The starting design is a nanobody (VHH) modelled against a DUF2703 domain-containing protein.

Target sequence: MKVRFFYSEDCPSHDEALERLRKVMGEEGIRDEIEVVRVDSSEDAEKLKFIGSPTLLINGRDIDPPTNPYYALTCRAYRLEDGRISPLPSETMIRKAIRKAAAEGS

Starting design: QVQLVESGGGLVQAGGSLRLSCAASGITSSKFGAAWYRQDPGKQRALVARIFSDGSTYYDDSVKGRFTISRDNAKNTVHLQMNSLKPEDTAVYYCNAAFSGDDDYYWGQGTQVTVSS

The predicted pose of the binder on its target:
């Protein structure tokens, strides 16, 4: 399973998001390494198709895919399963994406 | 609608064996990943073993060498062979599966495994 984590230094939640990703990966039996990528400029955001910090890709798929992606050096807001808005994806969002990826390949 | 039905649980003496089965129905794809979880009273379900759609597997360290997960794609079934059972293996075991092209994942009803000393 290929796991990539993109972040911007300007967005304060990325450390907690990364730790949450590591925790859920361990709970779901995923021992693959996380490729952590810092996005430093708007030019890099365009090249990497970065839609905001943090971004989590599992096998190339965003855990919360955008309908109309806009590539920019910006901070993301996640709509959680209970309707709250968070700068972090929930454990439930991460776990659902991991389980879906397990159905489609390792 | 997708349904998972577990079977094969029961009471067994320590050192014995059980084979759990999970049969899927109502599916549109035979490409799937599956897992067995256990649940202890008052706790969240914990992963025991996983089989990915490509056939690769994962085992919790507490069951390595004793449990084997396997899959029959033609019958859309998943099995957990549980050997050298210990009293600490006593729990409700749940099958979990996700199917290619389906955005959801599914749980079975659970099956009780009880290992007596």

All structures and effects described here come from computational assessment of the interface, with nothing measured by experiment. Numbering is sequential along each chain, not by an antibody scheme, and residues belong to the binder unless labelled as the target's.

The nanobody sits across two neighbouring patches. The first is the target's last helix and tail: Y105 lies against target K96 and R99, D103 pairs with target K100, and K31, F52, S53 and D54 gather around target A102 to S106. The second runs from target E28 to R31, where L47 and R50 meet the glutamate and Y58 covers the following loop. Framework Y37 joins the patches, hydrogen bonding to target E28 and R99.

## Step 1: G33Y, D54G, Y58R

G33 grazes target A102 and A103, D54 hydrogen bonds to target S106, and Y58 rests on target G29 and R31. With all three replaced, predicted affinity is far lower, and the start remains the incumbent, the best design so far. No reliable pose emerges. Tyrosine may not fit where glycine approaches the helix, but the three effects cannot be separated.

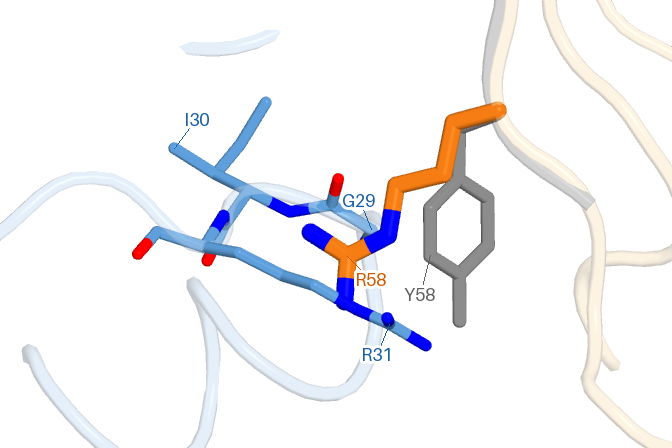
Y58R overlaid on the earlier pose near target G29, I30 and R31, with the old side chain gray, the new one orange and target residues blue. Here and below, any dashes link polar atoms that lie close in one sampled model; the description keeps to bonds found in a majority of the models.

## Step 2: F52Y, N96P

F52 nestles against target I30, A102 and S106, while N96 just reaches target R99. The variant is expected to be a much weaker binder and is set aside. Its placement is uncertain. Burying a hydroxyl could be costly, and proline could distort the strand entering CDR3.

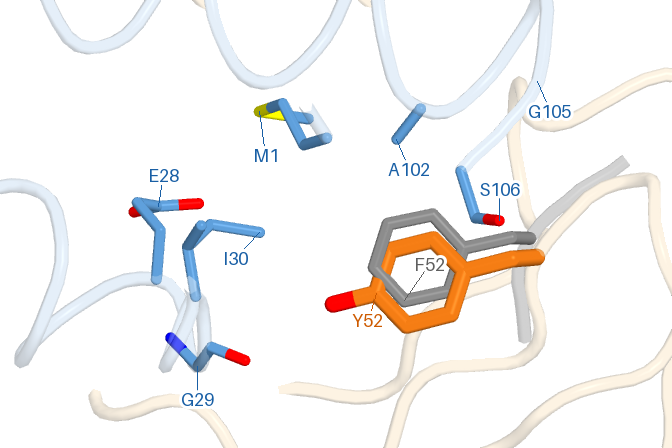
F52Y overlaid on the earlier pose among target I30, A102, G105 and S106.

## Step 3: K31L, F32D, G101R

K31 lies against target E104 and hydrogen bonds to its backbone, F32 brushes target A103, and G101 has no steady partner. The result is a large predicted loss, with no dependable pose. Trading an aromatic ring for a charge at position 32 may unsettle CDR1.

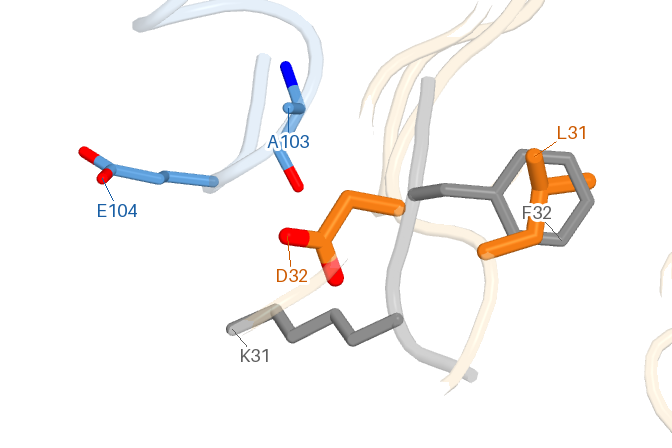
F32D and K31L overlaid on the earlier pose beside target A103 and E104.

## Step 4: R50Y, A98S, D103N

R50 forms a salt bridge with target E28 and hydrogen bonds to its backbone, though it sits near the like charge of target R99. A98 skims target R99 and A103, and D103 pairs with target K100. The modelled interface deteriorates sharply. New contacts cannot be assigned, but removing two salt bridges plausibly outweighs any relief from repulsion.

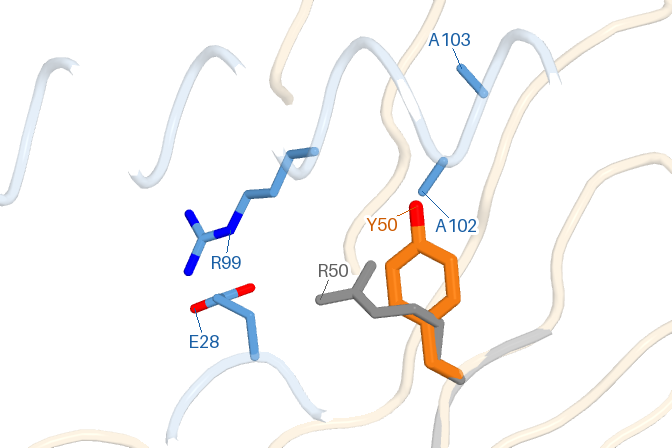
R50Y overlaid on the earlier pose near target E28, R99 and A102.

## Step 5: Y58R, A97M

Y58 covers target G29 and R31, while A97 makes no lasting target contact. This pair is predicted to bind better and becomes the incumbent. R58 only grazes target G29 and D32, and M97 still has no steady partner. Elsewhere, S100 and the G101 backbone gain hydrogen bonds to target E104, and K64 is no longer close to the like charge of target R31. The benefit may come from indirect adjustment, and neither replacement can be credited alone.

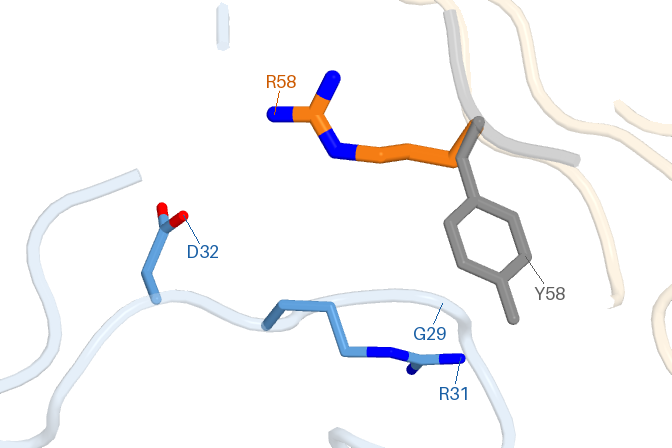
Y58R beside target G29, R31 and D32.

## Step 6: S53N, D54E, G101F

S53 hydrogen bonds to the backbone of target A102, A103 and G105. D54 now rests on target G105, and the G101 backbone bonds to target E104. Predicted affinity is much lower, so the incumbent stays.

N53 keeps the backbone-to-backbone bond with target A102 and contact with target A103, but loses serine's other hydrogen bonds. E54 lies against target G105 and S106, and F101 brushes target K100. The bonds from positions 31, 100 and 101 to target E104 disappear. New backbone bonds from Y59 to target R31 and from F99 to target K100 apparently cannot compensate for the disruption at the helix end.

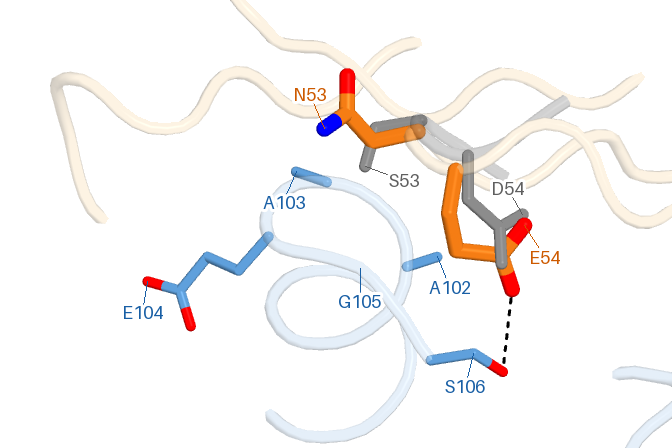
S53N and D54E along target A102 to S106.

## Step 7: F99L, S100T

F99 lightly touches target A103, and S100 hydrogen bonds to target E104. Replacing them brings a large predicted loss. The variant has no trustworthy pose, and the old contacts do little to explain so strong a response to modest chemical changes.

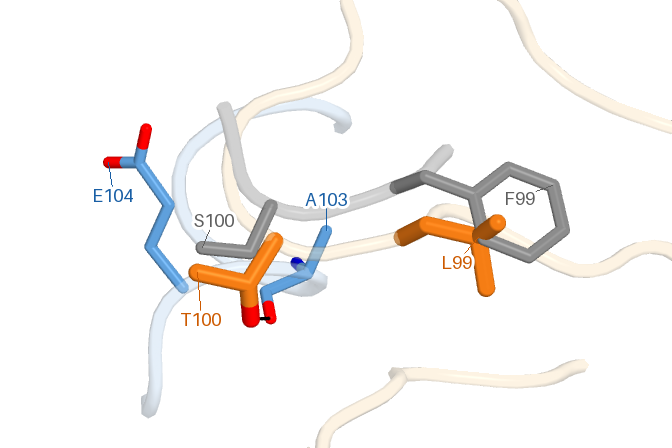
S100T and F99L near target A103 and E104.

## Step 8: F32R, F52I, R58F

F32 skims target A102 and A103, F52 presses on target I30, A102 and S106, and R58 grazes target G29 and D32. The variant is predicted to bind far worse and cannot be placed reliably. Isoleucine may fail to fill the space of the flat ring, although either accompanying replacement could contribute.

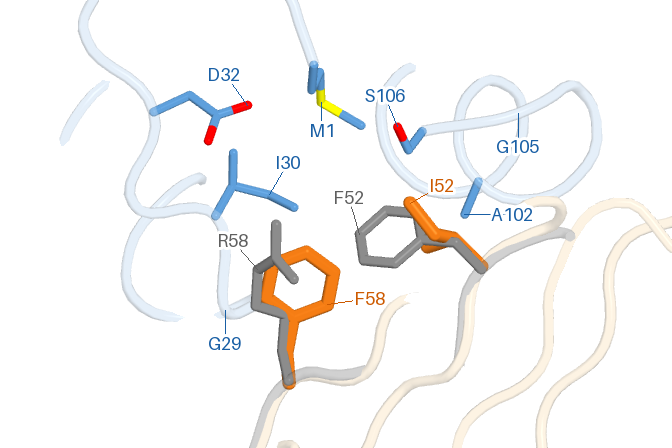
F52I and R58F overlaid on the earlier pose near target G29, I30, D32, A102 and S106.

## Step 9: G33Y, N96H

Both original residues make marginal contact, G33 with target A102 and A103 and N96 with target R99. The modelled interface deteriorates severely, leaving no credible pose. G33Y also features in step 1, which suggests limited room beside the helix without proving it.

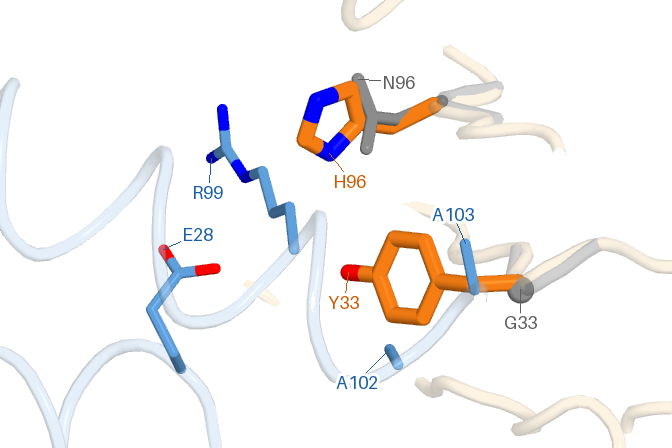
G33Y and N96H overlaid on the earlier pose facing target E28, R99, A102 and A103.

## Step 10: F32V, Y105F

F32 brushes target A102 and A103. Y105 lies along target K96 and R99 and, in the incumbent, hydrogen bonds to the arginine. The variant is expected to be a far weaker binder, and its contacts are unresolved. Phenylalanine lacks the hydroxyl for such a bond, while valine may support CDR1 less well than the ring.

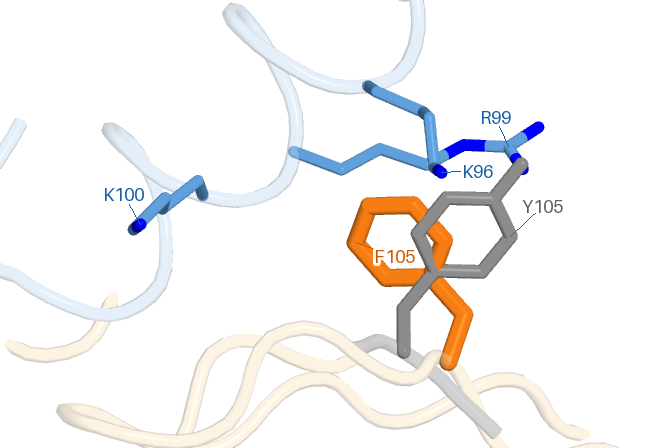
Y105F beside target K96, R99 and K100.

## Step 11: S53Y, D54T

S53 bonds to the backbone of target A102, A103 and G105, and D54 leans on target G105. Predicted affinity is far lower, with no settled pose. As with asparagine in step 6, a larger residue probably cannot reproduce serine's close fit, though both steps also alter position 54.

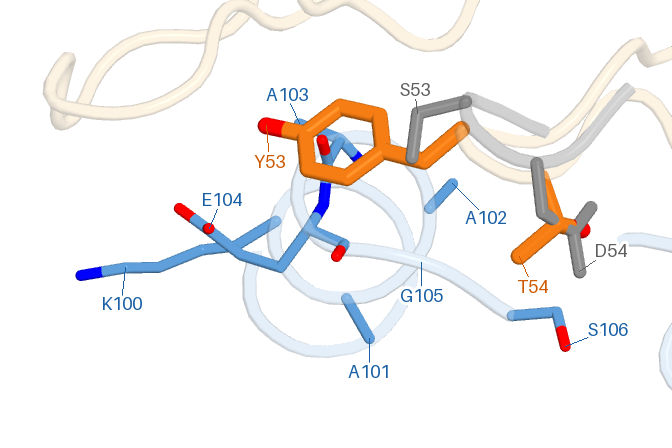
S53Y and D54T overlaid on the earlier pose along target K100 to S106.

## Step 12: K31H, D54R, N96Y

K31 bonds to the backbone of target E104, D54 contacts target G105, and N96 just reaches target R99. The combination gives a large predicted loss and no reliable placement. Added bulk at position 96 or charge reversal at 54 could matter, but the contacts single out no cause.

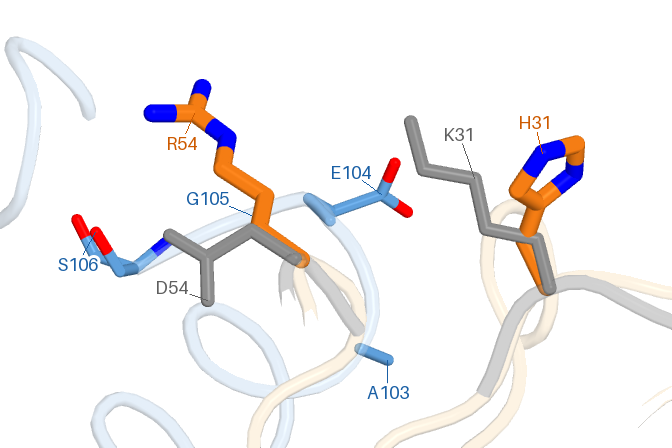
D54R and K31H overlaid on the earlier pose near target A103 to S106.

## Step 13: R50K, F52S

R50 holds target E28 by both side chain and backbone, and F52 sits against target I30, A102 and S106. This design is predicted to bind much worse, and no convincing complex forms in the model. Serine removes most of the ring's nonpolar surface, and lysine may be unable to make both of arginine's interactions.

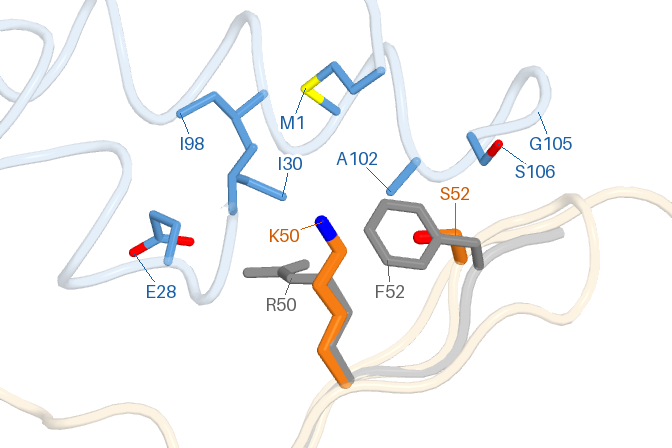
R50K and F52S overlaid on the earlier pose among target E28, I30, A102 and S106.

## Step 14: D54S, Y59F

D54 rests on target G105, and Y59 has no steady target contact. The modelled interface improves, and both replacements join Y58R and A97M in the incumbent. S54 keeps the contact with target G105 and adds a backbone-to-backbone hydrogen bond to it. F59 grazes target R31, while K64 again approaches that residue's like charge. A smaller, neutral residue at 54 may let CDR2 settle against the tail, although its effect is not isolated from Y59F.

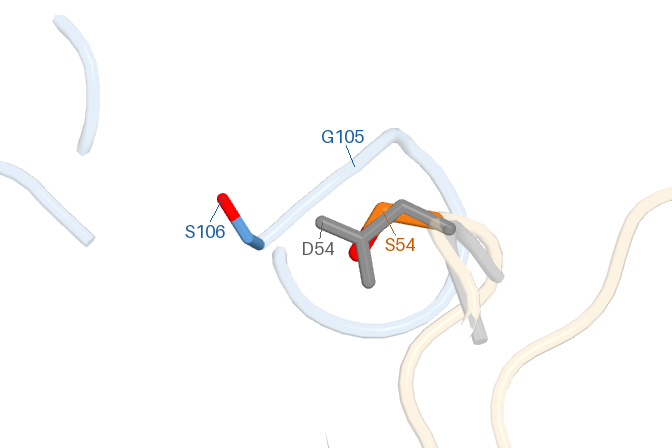
D54S beside target G105 and S106.

## Step 15: S54N, F99I, Y105L

S54 shares a backbone bond with target G105, and F99 skims target A103. Y105 lies on target K96 and R99, hydrogen bonding to the latter. The outcome is a predicted gain, and all three replacements are carried forward.

N54 touches target G105 and hydrogen bonds to its backbone, and I99 brushes target K100 and A103. L105 gives up the hydrogen bond but spans target K96, R99 and K100. Y37 gains packing against target E28 and R99, and A98 against target K100. K31 loses its hold on target E104, while R50 is no longer close to target R99. Closer packing on the hydrocarbon stems of the target's basic side chains may outweigh the lost bonds.

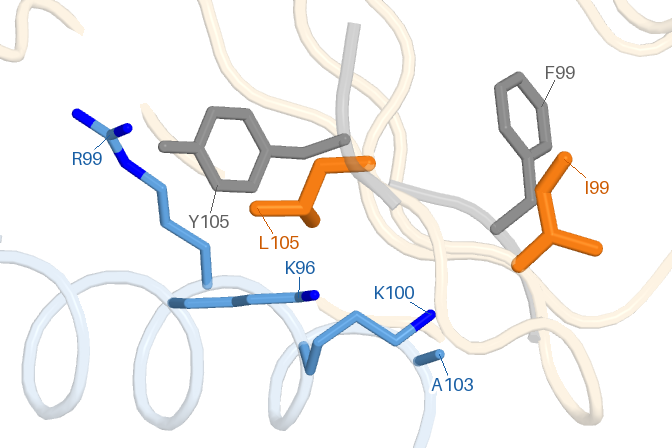
Y105L and F99I against target K96, R99, K100 and A103.

## Step 16: F52L, N96L, D103N

F52 now contacts target M1, A102, G105 and S106. N96 grazes target R99, and D103 only skims target K96 and K100. Predicted affinity is much lower, and the incumbent stands. No pose is dependable, but leucine may share the difficulty of tyrosine, isoleucine and serine at 52: none offers a wholly nonpolar aromatic ring.

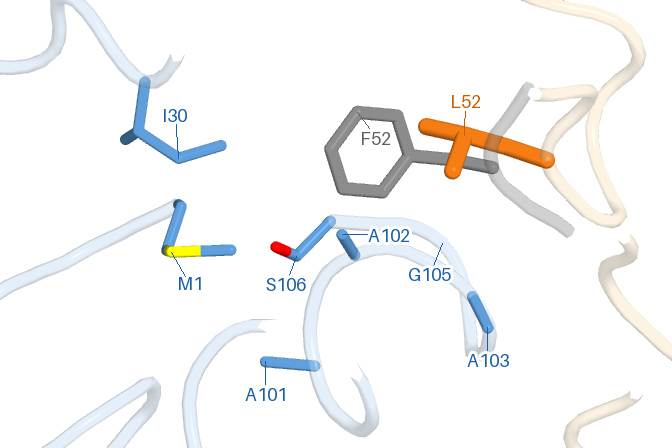
F52L overlaid on the earlier pose among target M1, I30, A102, G105 and S106.

## Step 17: N54Y, L105Q

N54 bonds to the backbone of target G105, and L105 covers target K96, R99 and K100. The variant is expected to be a weaker binder and is not kept. Y54 lies against target G105 and S106 without the hydrogen bond, and Q105 packs against target R99 alone. F52 loses its packing on target G105 and S106, and S53 its bond to target G105, though K31 regains contact with target E104. Tyrosine may displace the tail, while polar glutamine seems to cover the helix less well than leucine.

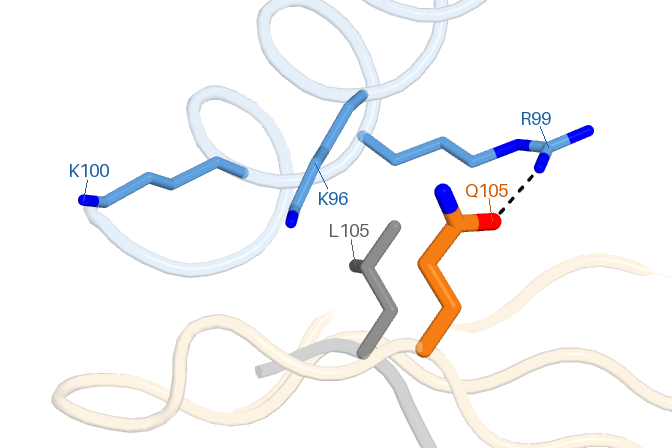
L105Q beside target K96, R99 and K100.

## Step 18: R50K, S100L

R50 retains its salt bridge and hydrogen bond to target E28, and S100 now just brushes target A103. The modelled interface deteriorates greatly, with no reliable pose. Together with step 13, this suggests that positive charge alone cannot replace arginine's reach and branched head, though R50K is never tested singly.

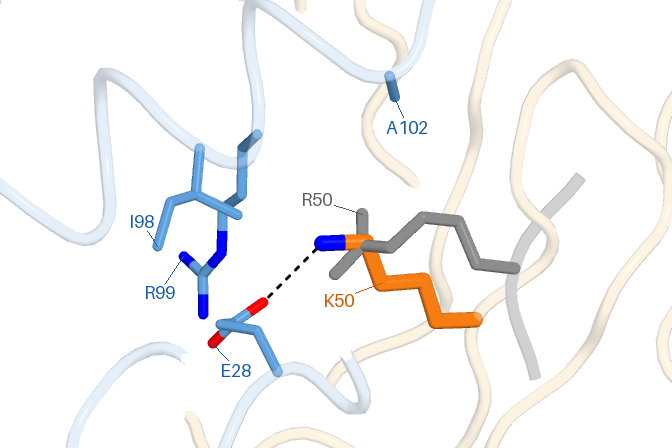
R50K near target E28, I98, R99 and A102.

## The resulting design

The best design overall is the incumbent from step 15: QVQLVESGGGLVQAGGSLRLSCAASGITSSKFGAAWYRQDPGKQRALVARIFSNGSTRFDDSVKGRFTISRDNAKNTVHLQMNSLKPEDTAVYYCNMAISGDDDLYWGQGTQVTVSS

It carries D54N, Y58R, Y59F, A97M, F99I and Y105L, has a confidently modelled interface, and is predicted to bind far better than the start. Unchanged residues also make contacts absent at the outset: D61 forms a salt bridge with target R31, the backbones of D102 and D104 bond to target K100, and W107 lies against target R99.

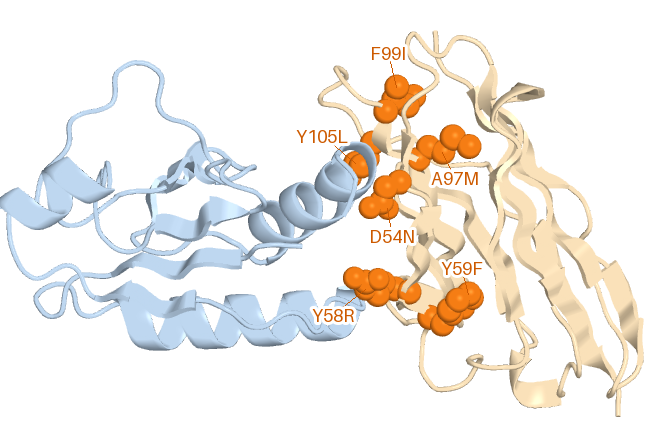
The whole final complex, with the target pale blue, the binder pale orange and side chains that differ from the start as orange spheres.

## What the predictions favor

The predictions favor keeping a core of Y37 between target E28 and R99, L47 and R50 on target E28, phenylalanine at 52 against the helix end and tail, and a small hydrogen-bonding serine at 53. Around this core, they favor a compact, neutral, polar residue at 54, such as serine or asparagine, bonded to target G105. At 105, leucine appears to suit the stems of target K96, R99 and K100, so a charged surface need not call for a charged partner.

Every variant that alters F32, G33, R50, F52, S53 or N96 shows a large predicted loss, as does every one altering S100, G101 or D103, so light contact does not mark a position as free to change. Because replacements always come in groups, these preferences are inferences. On that evidence, the predictions favor avoiding bulk at 33 and 53, keeping the arginine at 50 and the nonpolar ring at 52, and not pairing a large aromatic at 54 with glutamine at 105.